# Fitting a minibinder to a Synechococcus Hfq-related protein

How does a small helical protein hold on to a surface that mixes charged, polar and aromatic side chains? The target, an Hfq-related domain-containing protein from Synechococcus, presents arginines and glutamines along a helix, with aromatic residues on a neighboring strand and loop. Its polar groups are already well served by water, so a binder must compensate for the water it displaces.

Target sequence: MFDDATGPNGAAFDTTLPSSRLVQQWIRRQRAVVVVLHQGLRLHGRLLWQDSTALALQLRDGQDPVLVQRRSLALIHPVEVSLETAPRVP

Starting minibinder, 63 residues: MSREEKIRLIRELMTEAIRIARAKGMSSVAIEQELLIFENNPFSDEEVDDNLAYARRALRKVQ

Structure prediction before any mutation:
């Protein structure tokens, strides 16, 4: 698996990035998230952990997590956040 | 409980949960990654409380 620093400038997992801290908060609070991959595939589950190359996403309780490679990730959001584009009148 | 007492307890609980998980052949990776982030970041009081709740839950799950 690609869990090493790739190349001489490979990025170690920077635990202080605001994005890393936000994702970790979701993990700590056991929030359900939606992961959208570049090709449009949507996965619904709960994040178990993260590192520099991947997020571990559990799709069903009691199953092993799926590893989602960060390079394949288009976006990730908690389930409560709606990406539906229906207009809202102020 | 003081902030410093909470931080000490978080470390104790997560370390114990990791040890028990390993002894039972359960994965400890999630707890290890949480402790890594906990040890390497500044803490707001809210984050300390979140980590304490997480640590207590993590220990319950491996016992």
């Amino acid at each position: 698996m690609f869990d090493d620093a790739t190349g001489p400038n490979g990025a170690a997992f920077d635990t202080t990035l605001p994005s890393s801290r936000l994702v970790q908060q979701w993990i700590r609070r056991q929030r359900a998230v939606v992961v959208v991959l570049h090709q449009g595939l949507r996965l619904h589950g709960r994040l178990l952990w993260q590192d520099s190359t991947a997020l571990a996403l559990q799709l069903r309780d009691g199953q092993d997590p799926v590893l989602v490679q960060r390079r394949s990730l288009a976006l990730i959001h908690p389930v409560e956040v709606s990406l539906e584009t229906a207009p809202r009148v102020p | 409980m003081s902030r410093e007492e909470k931080i000490r307890l978080i470390r104790e609980l997560m370390t114990e949960a990791i040890r028990i998980a390993r002894a039972k052949g359960m994965s400890s990776v999630a707890i290890e990654q949480e402790l890594l982030i906990f040890e390497n970041n500044p803490f707001s009081d809210e984050e300390v409380d979140d980590n304490l709740a997480y640590a207590r839950r993590a220990l319950r799950k491996v016992q």

All structures and effects on binding described here come from a structure prediction model, so they are plausible estimates and have not been measured. Each step makes a change to the current lead, the best design so far, and is judged against it.

## 1. Asparagine 51 to tyrosine

Changing asparagine 51 to tyrosine, in the binder's third helix, is computed to be unfavorable. Asn51 only grazes the target's Arg28. A ring could in principle stack against that arginine, but the variant has no reliably predicted binding position, so the cause is uncertain. The starting design remains the current lead.

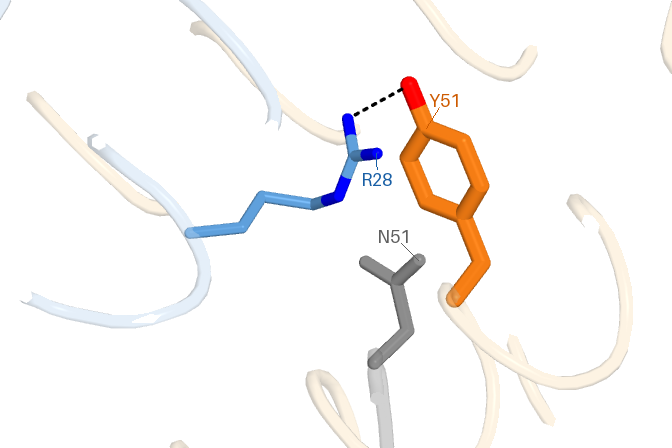
Binder asparagine 51 to tyrosine beside target Arg28, with the old side chain gray, the new one orange and the target blue. Throughout, dashed lines are the polar contacts of just the one model drawn; some don't hold up in repeat predictions, and the text doesn't count them.

## 2. Valine 29 to methionine

In the binder's second helix, valine 29 to methionine is also computed to be unfavorable and is dropped. Val29 rests against the target's Trp49, whereas the variant cannot be placed with confidence. Methionine is still hydrophobic, but its longer, more flexible chain may suit this spot less well than compact valine.

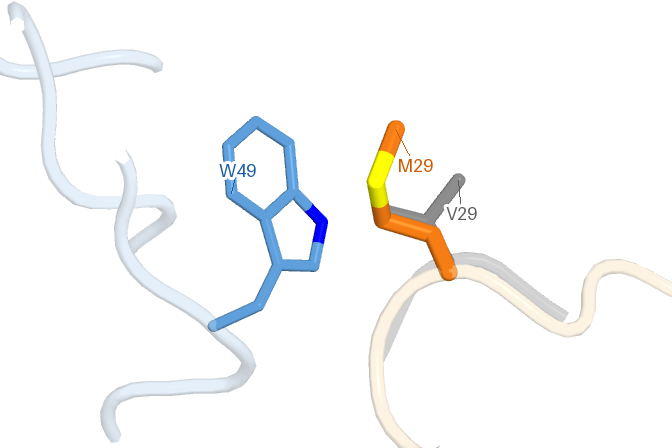
Binder valine 29 to methionine, next to target Trp49.

## 3. Alanine 30 to tryptophan

A strongly unfavorable result is computed for alanine 30 to tryptophan in the second helix. Ala30 lightly brushes the target's Leu48 and Trp49, and with tryptophan the arrangement of the complex becomes uncertain. There may be too little room for an indole where a methyl group sat. Alanine stays.

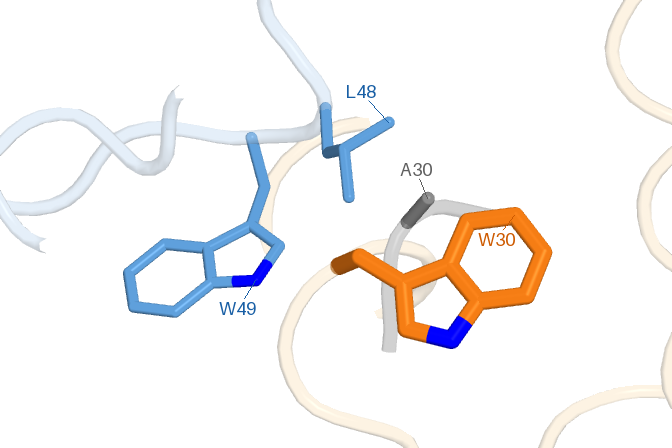
Binder alanine 30 to tryptophan, with target Leu48 and Trp49.

## 4. Valine 29 to glutamate

Valine 29 to glutamate is computed to be unfavorable, and valine is retained. The change puts a charge where a nonpolar group met the target's Trp49, and no dependable pose emerges. Together with the methionine result, this suggests a preference for a short hydrophobic side chain.

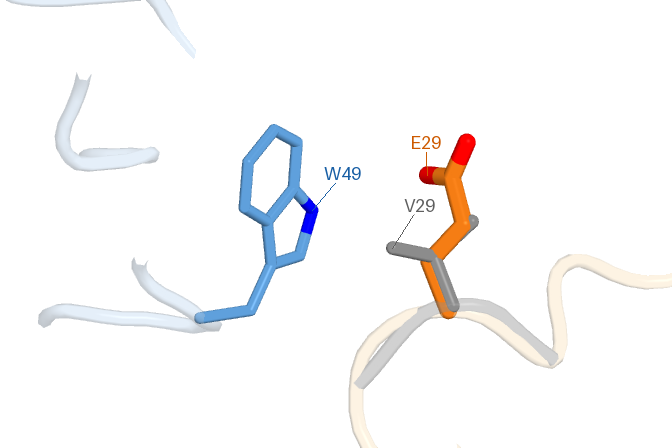
Binder valine 29 to glutamate near target Trp49, with the variant overlaid on the earlier design's pose.

## 5. Glutamate 34 to leucine

The computed effect of glutamate 34 to leucine, in the second helix, is unfavorable. Glu34 lies against the target's Gln24 and Arg28, hydrogen bonding to the former and forming a salt bridge with the latter. The variant's placement is unresolved, but leucine can make neither polar interaction, which plausibly explains the cost. The change is discarded.

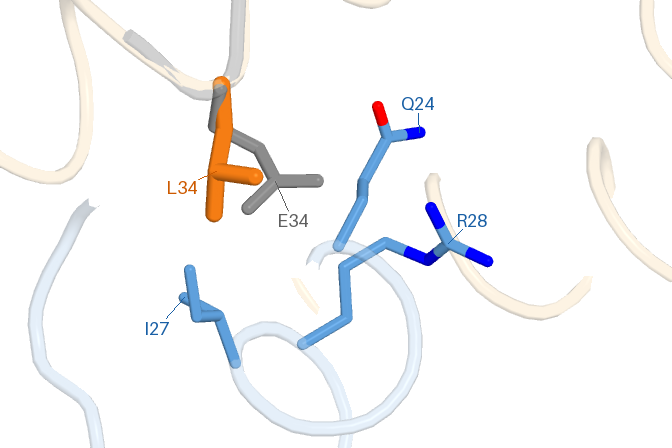
Binder glutamate 34 to leucine, with target Gln24, Ile27 and Arg28.

## 6. Asparagine 51 to aspartate

Asparagine 51 to aspartate is computed to be strongly unfavorable and is not kept. An acid might seem a natural partner for the target's Arg28, which Asn51 just reaches, yet the prediction settles on no clear complex. The contacts do not explain why so small a substitution costs so much.

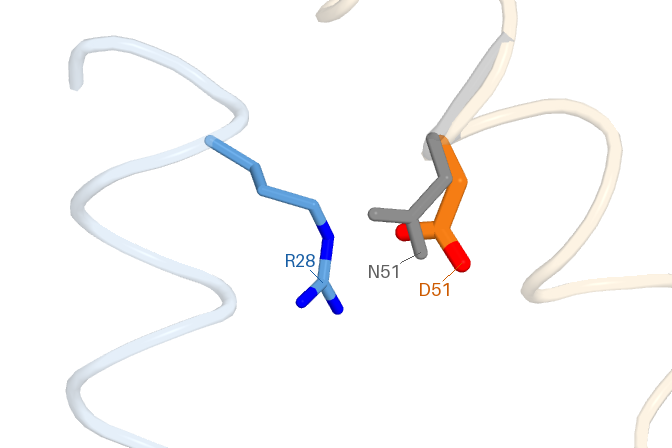
Binder asparagine 51 to aspartate near target Arg28, superimposed on the earlier design's pose.

## 7. Glutamate 47 to tyrosine

On the third helix, glutamate 47 to tyrosine is computed to be unfavorable. In the current lead, Glu47 forms a salt bridge with the target's Arg21. The variant gives no trustworthy pose, but neutral tyrosine cannot preserve that charge pairing, which may matter in this version of the interface. Glutamate remains.

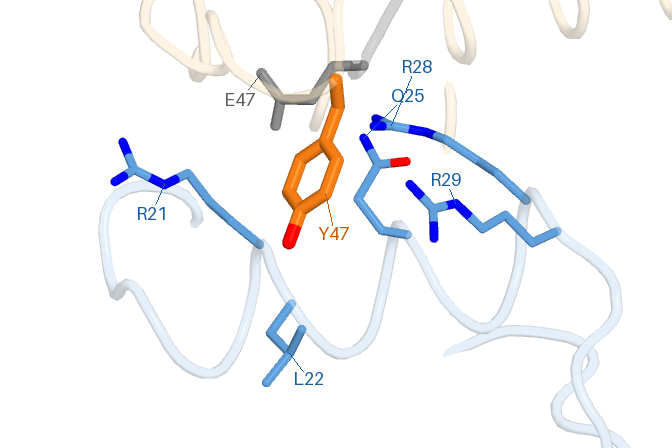
Binder glutamate 47 to tyrosine, with target Arg21, Leu22, Gln25, Arg28 and Arg29.

## 8. Arginine 57 to alanine

Trimming arginine 57 to alanine, further along the third helix, is computed to be unfavorable. Arg57 hydrogen bonds to the backbone of the target's Arg28 and leans on its Gln30, while alanine makes no lasting contact. Binder Asp50 gains packing against Arg28, apparently too little to offset the lost reach, and arginine stays.

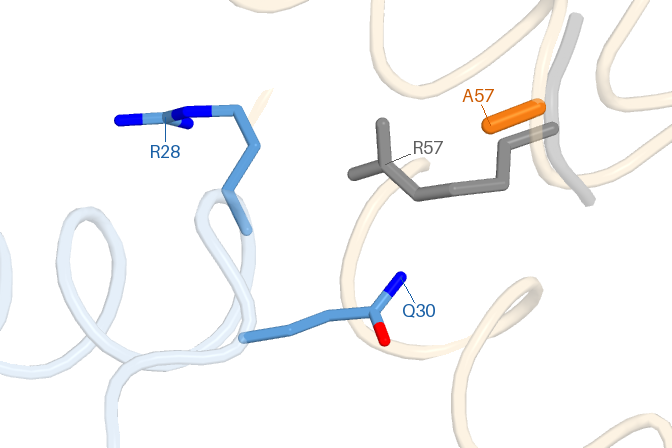
Binder arginine 57 to alanine, beside target Arg28 and Gln30.

## 9. Asparagine 51 to phenylalanine

For asparagine 51 to phenylalanine, the computed outcome is strongly unfavorable. The light touch on the target's Arg28 gives way to an uncertain pose. Since tyrosine and aspartate also lose ground, this position seems to prefer a small, neutral polar group, and Asn51 is retained.

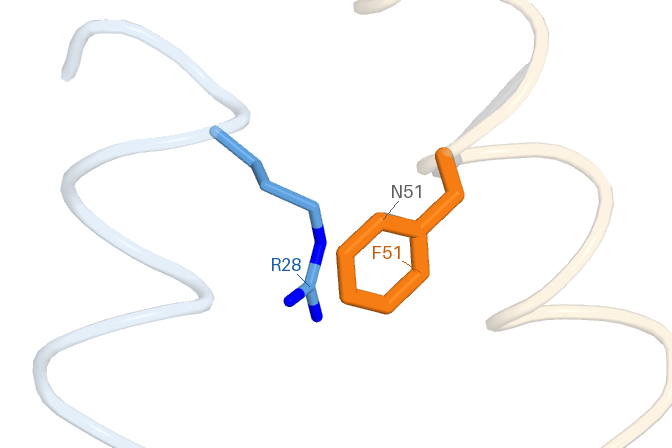
Binder asparagine 51 to phenylalanine near target Arg28, shown in the earlier design's pose.

## 10. Glutamate 46 to alanine

Glutamate 46 to alanine, early in the third helix, is computed to be unfavorable. Glu46 makes a salt bridge with the target's Arg29. Losing it is a likely cause, although the variant's position is too uncertain to inspect. The starting design is still the current lead.

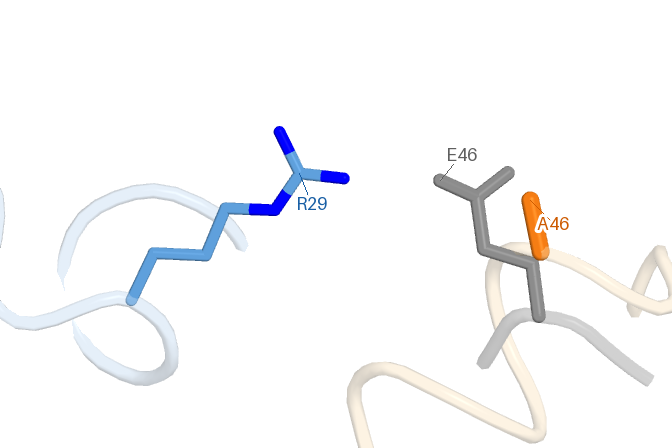
Binder glutamate 46 to alanine, with target Arg29.

## 11. Isoleucine 37 to phenylalanine

Isoleucine 37 to phenylalanine, in the second helix, is computed to be strongly favorable. Ile37 sits against the target's Phe13, Thr15 and Gln24. Phenylalanine keeps those partners and also reaches Ser20 and Arg21, suggesting that its flat ring better fills the space between the target's loop and helix.

Elsewhere, binder Asn40 gains a hydrogen bond to target Thr15, and binder Gln33 loses its packing against target Trp49. The Phe37 design becomes the current lead.

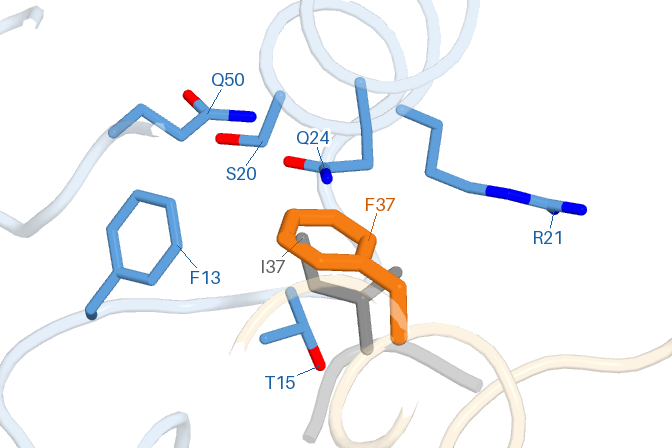
Binder isoleucine 37 to phenylalanine, among target Phe13, Thr15, Ser20, Arg21, Gln24 and Gln50.

## 12. Glutamate 47 to phenylalanine

Glutamate 47 to phenylalanine is computed to be roughly neutral and is not adopted. In the current lead, Glu47 only skims the target's Arg21, and Phe47 similarly skims its Arg28. Binder Asp50 gains packing against Arg28, while the backbone of binder Pro42 loses a hydrogen bond to Arg21. Unlike in step 7, there is no salt bridge here to lose, which may be why a ring is now tolerated.

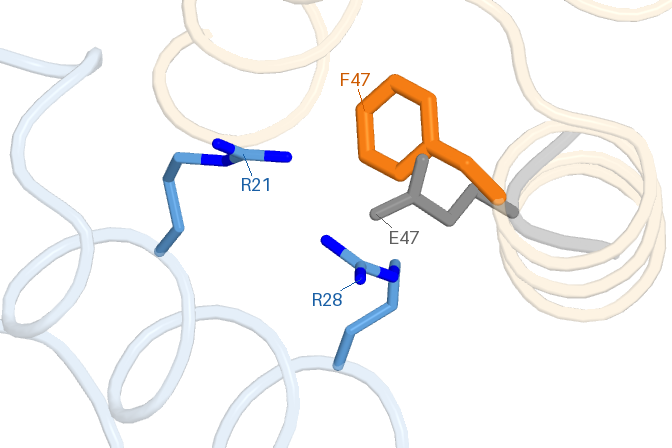
Binder glutamate 47 to phenylalanine, with target Arg21 and Arg28.

## 13. Glutamine 33 to arginine

In the second helix, glutamine 33 to arginine is computed to be favorable. Gln33 touches the target's Gln24 and Gln50 and hydrogen bonds to the Gln50 backbone. Arginine instead lies against the target's Trp49, and the bond from binder Asn40 to target Thr15 disappears.

A positive guanidinium group pairs well with an electron-rich indole, which may outweigh the lost hydrogen bonds. The current lead now carries both Arg33 and Phe37.

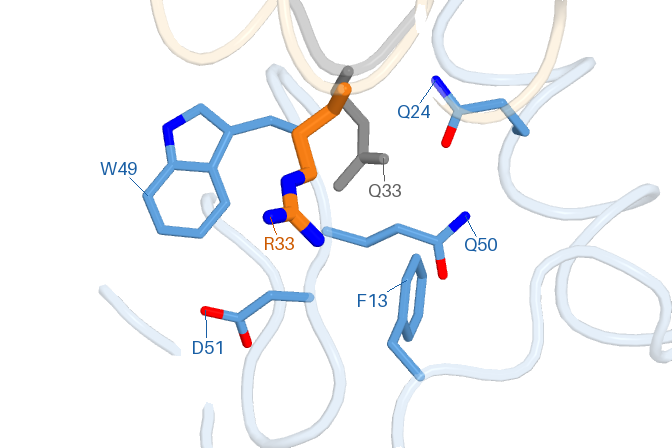
Binder glutamine 33 to arginine, with target Phe13, Gln24, Trp49, Gln50 and Asp51.

## 14. Phenylalanine 37 to tryptophan

Enlarging phenylalanine 37 to tryptophan is computed to be strongly unfavorable. Tryptophan keeps the ring's target partners except Gln50 and adds a hydrogen bond to Gln24. However, binder Leu36 loses contact with target Thr15. Binder Asn41 stops packing against target Arg21, and its hydrogen bond moves from the backbone of Thr15 to the side chain. The larger ring probably disturbs the fit of its neighbors, and Phe37 stays.

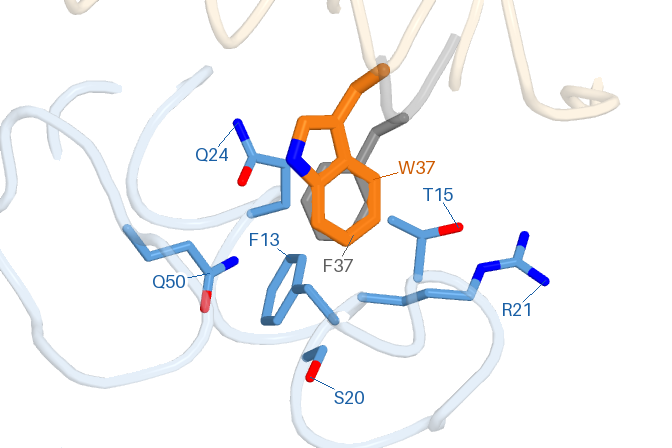
Binder phenylalanine 37 to tryptophan, among target Phe13, Thr15, Ser20, Arg21, Gln24 and Gln50.

## 15. Glutamate 34 to glutamine

Little difference is computed for glutamate 34 to glutamine, so the current lead stands. Glutamine gives up the salt bridge to the target's Arg28 but keeps the hydrogen bond to Gln24 and the packing against both. Binder Asn41 gains a hydrogen bond to target Arg21, and binder Asp50 settles against Arg28. Set beside the leucine result, this suggests that hydrogen bonding and shape matter more here than charge.

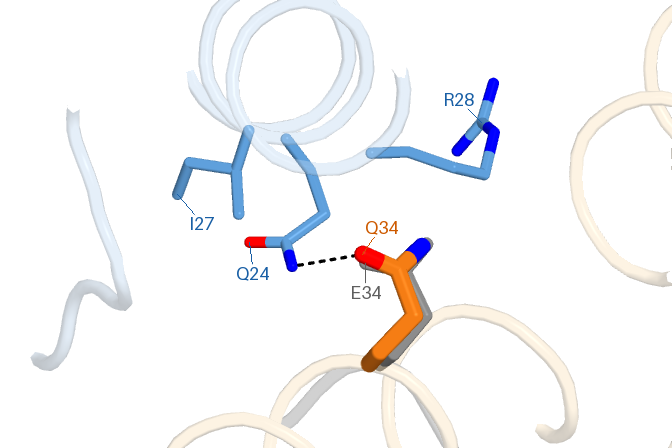
Binder glutamate 34 to glutamine, with target Gln24, Ile27 and Arg28.

## 16. Tyrosine 54 to histidine

Tyrosine 54 to histidine, in the third helix, is computed to be unfavorable and is set aside. Either ring rests on the target's Arg28, and the variant even adds hydrogen bonds from binder Asn41 to target Arg21 and from binder Asn51 to Arg28. The contacts alone do not explain the loss, though tyrosine's broader ring may support the arginine better.

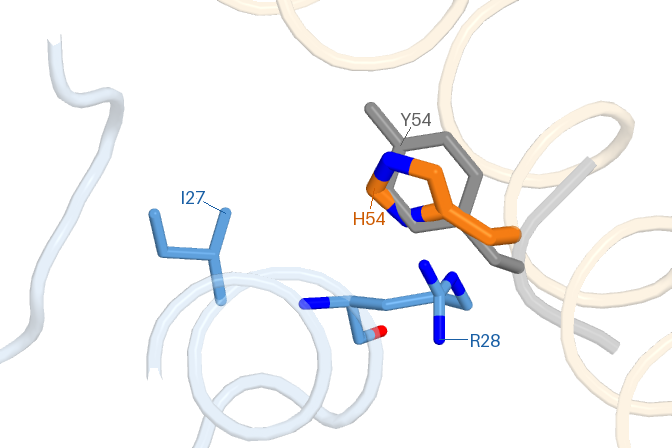
Binder tyrosine 54 to histidine, beside target Ile27 and Arg28.

## 17. Arginine 57 to glutamine

Arginine 57 to glutamine is computed to be about neutral, and arginine is kept. A hydrogen bond to the target's Gln30 replaces the packing on that residue and the bond to the Arg28 backbone. Binder Asn41 gains a hydrogen bond to target Arg21, while binder Phe37 loses touch with target Gln50. Given the cost of alanine, a polar side chain long enough to reach the target appears sufficient.

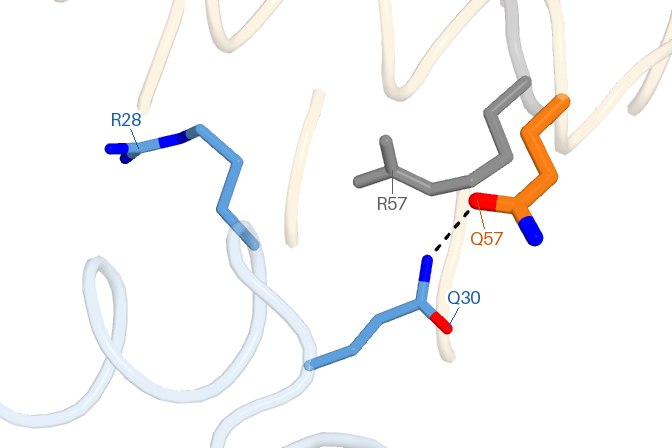
Binder arginine 57 to glutamine, with target Arg28 and Gln30.

## The resulting design

The best design overall combines isoleucine 37 to phenylalanine with glutamine 33 to arginine. Its binding is computed to be much more favorable than that of the starting design, and its interface is predicted with confidence.

Final sequence: MSREEKIRLIRELMTEAIRIARAKGMSSVAIERELLFFENNPFSDEEVDDNLAYARRALRKVQ

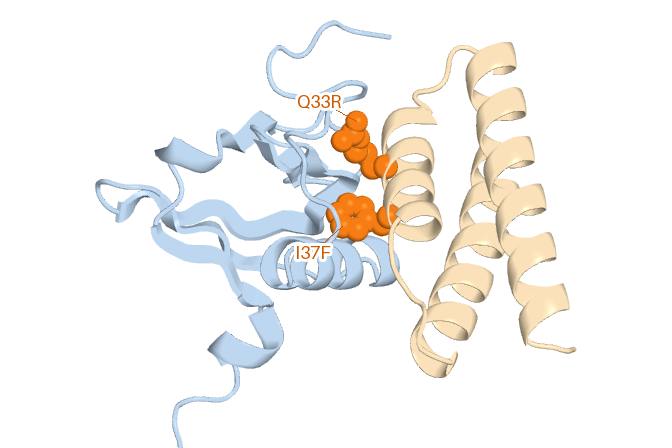
The whole final complex, with the target pale blue, the binder pale orange and the changed side chains, Arg33 and Phe37, as orange spheres.

## What this target wants from a binder

Above all, the predictions favor phenylalanine at binder position 37, where it meets the target's Phe13, Thr15, Ser20, Arg21, Gln24 and Gln50. Isoleucine appears to underfill this space and tryptophan to crowd it. Around the target's Trp49, they favor arginine at binder position 33 and small nonpolar residues, valine and alanine, at 29 and 30.

Along the target's helix, the favored binder has a hydrogen-bonding glutamate or glutamine at 34, facing Gln24, and tyrosine at 54, against Arg28. Binder Glu46 pairs with target Arg29, as does binder Asp50, although the latter's contribution is untested. Binder position 57 is best kept long and polar, with arginine or glutamine reaching target Gln30.

The predictions argue against longer or bulkier residues at binder positions 29 and 30, against stripping the polar groups from 34, 46 or 57, and against a ring or an acid in place of Asn51. Binder position 47 seems more forgiving once its salt bridge is absent. Extra hydrogen bonds alone are a poor guide at this site, where the favored changes appear to work through side-chain fit.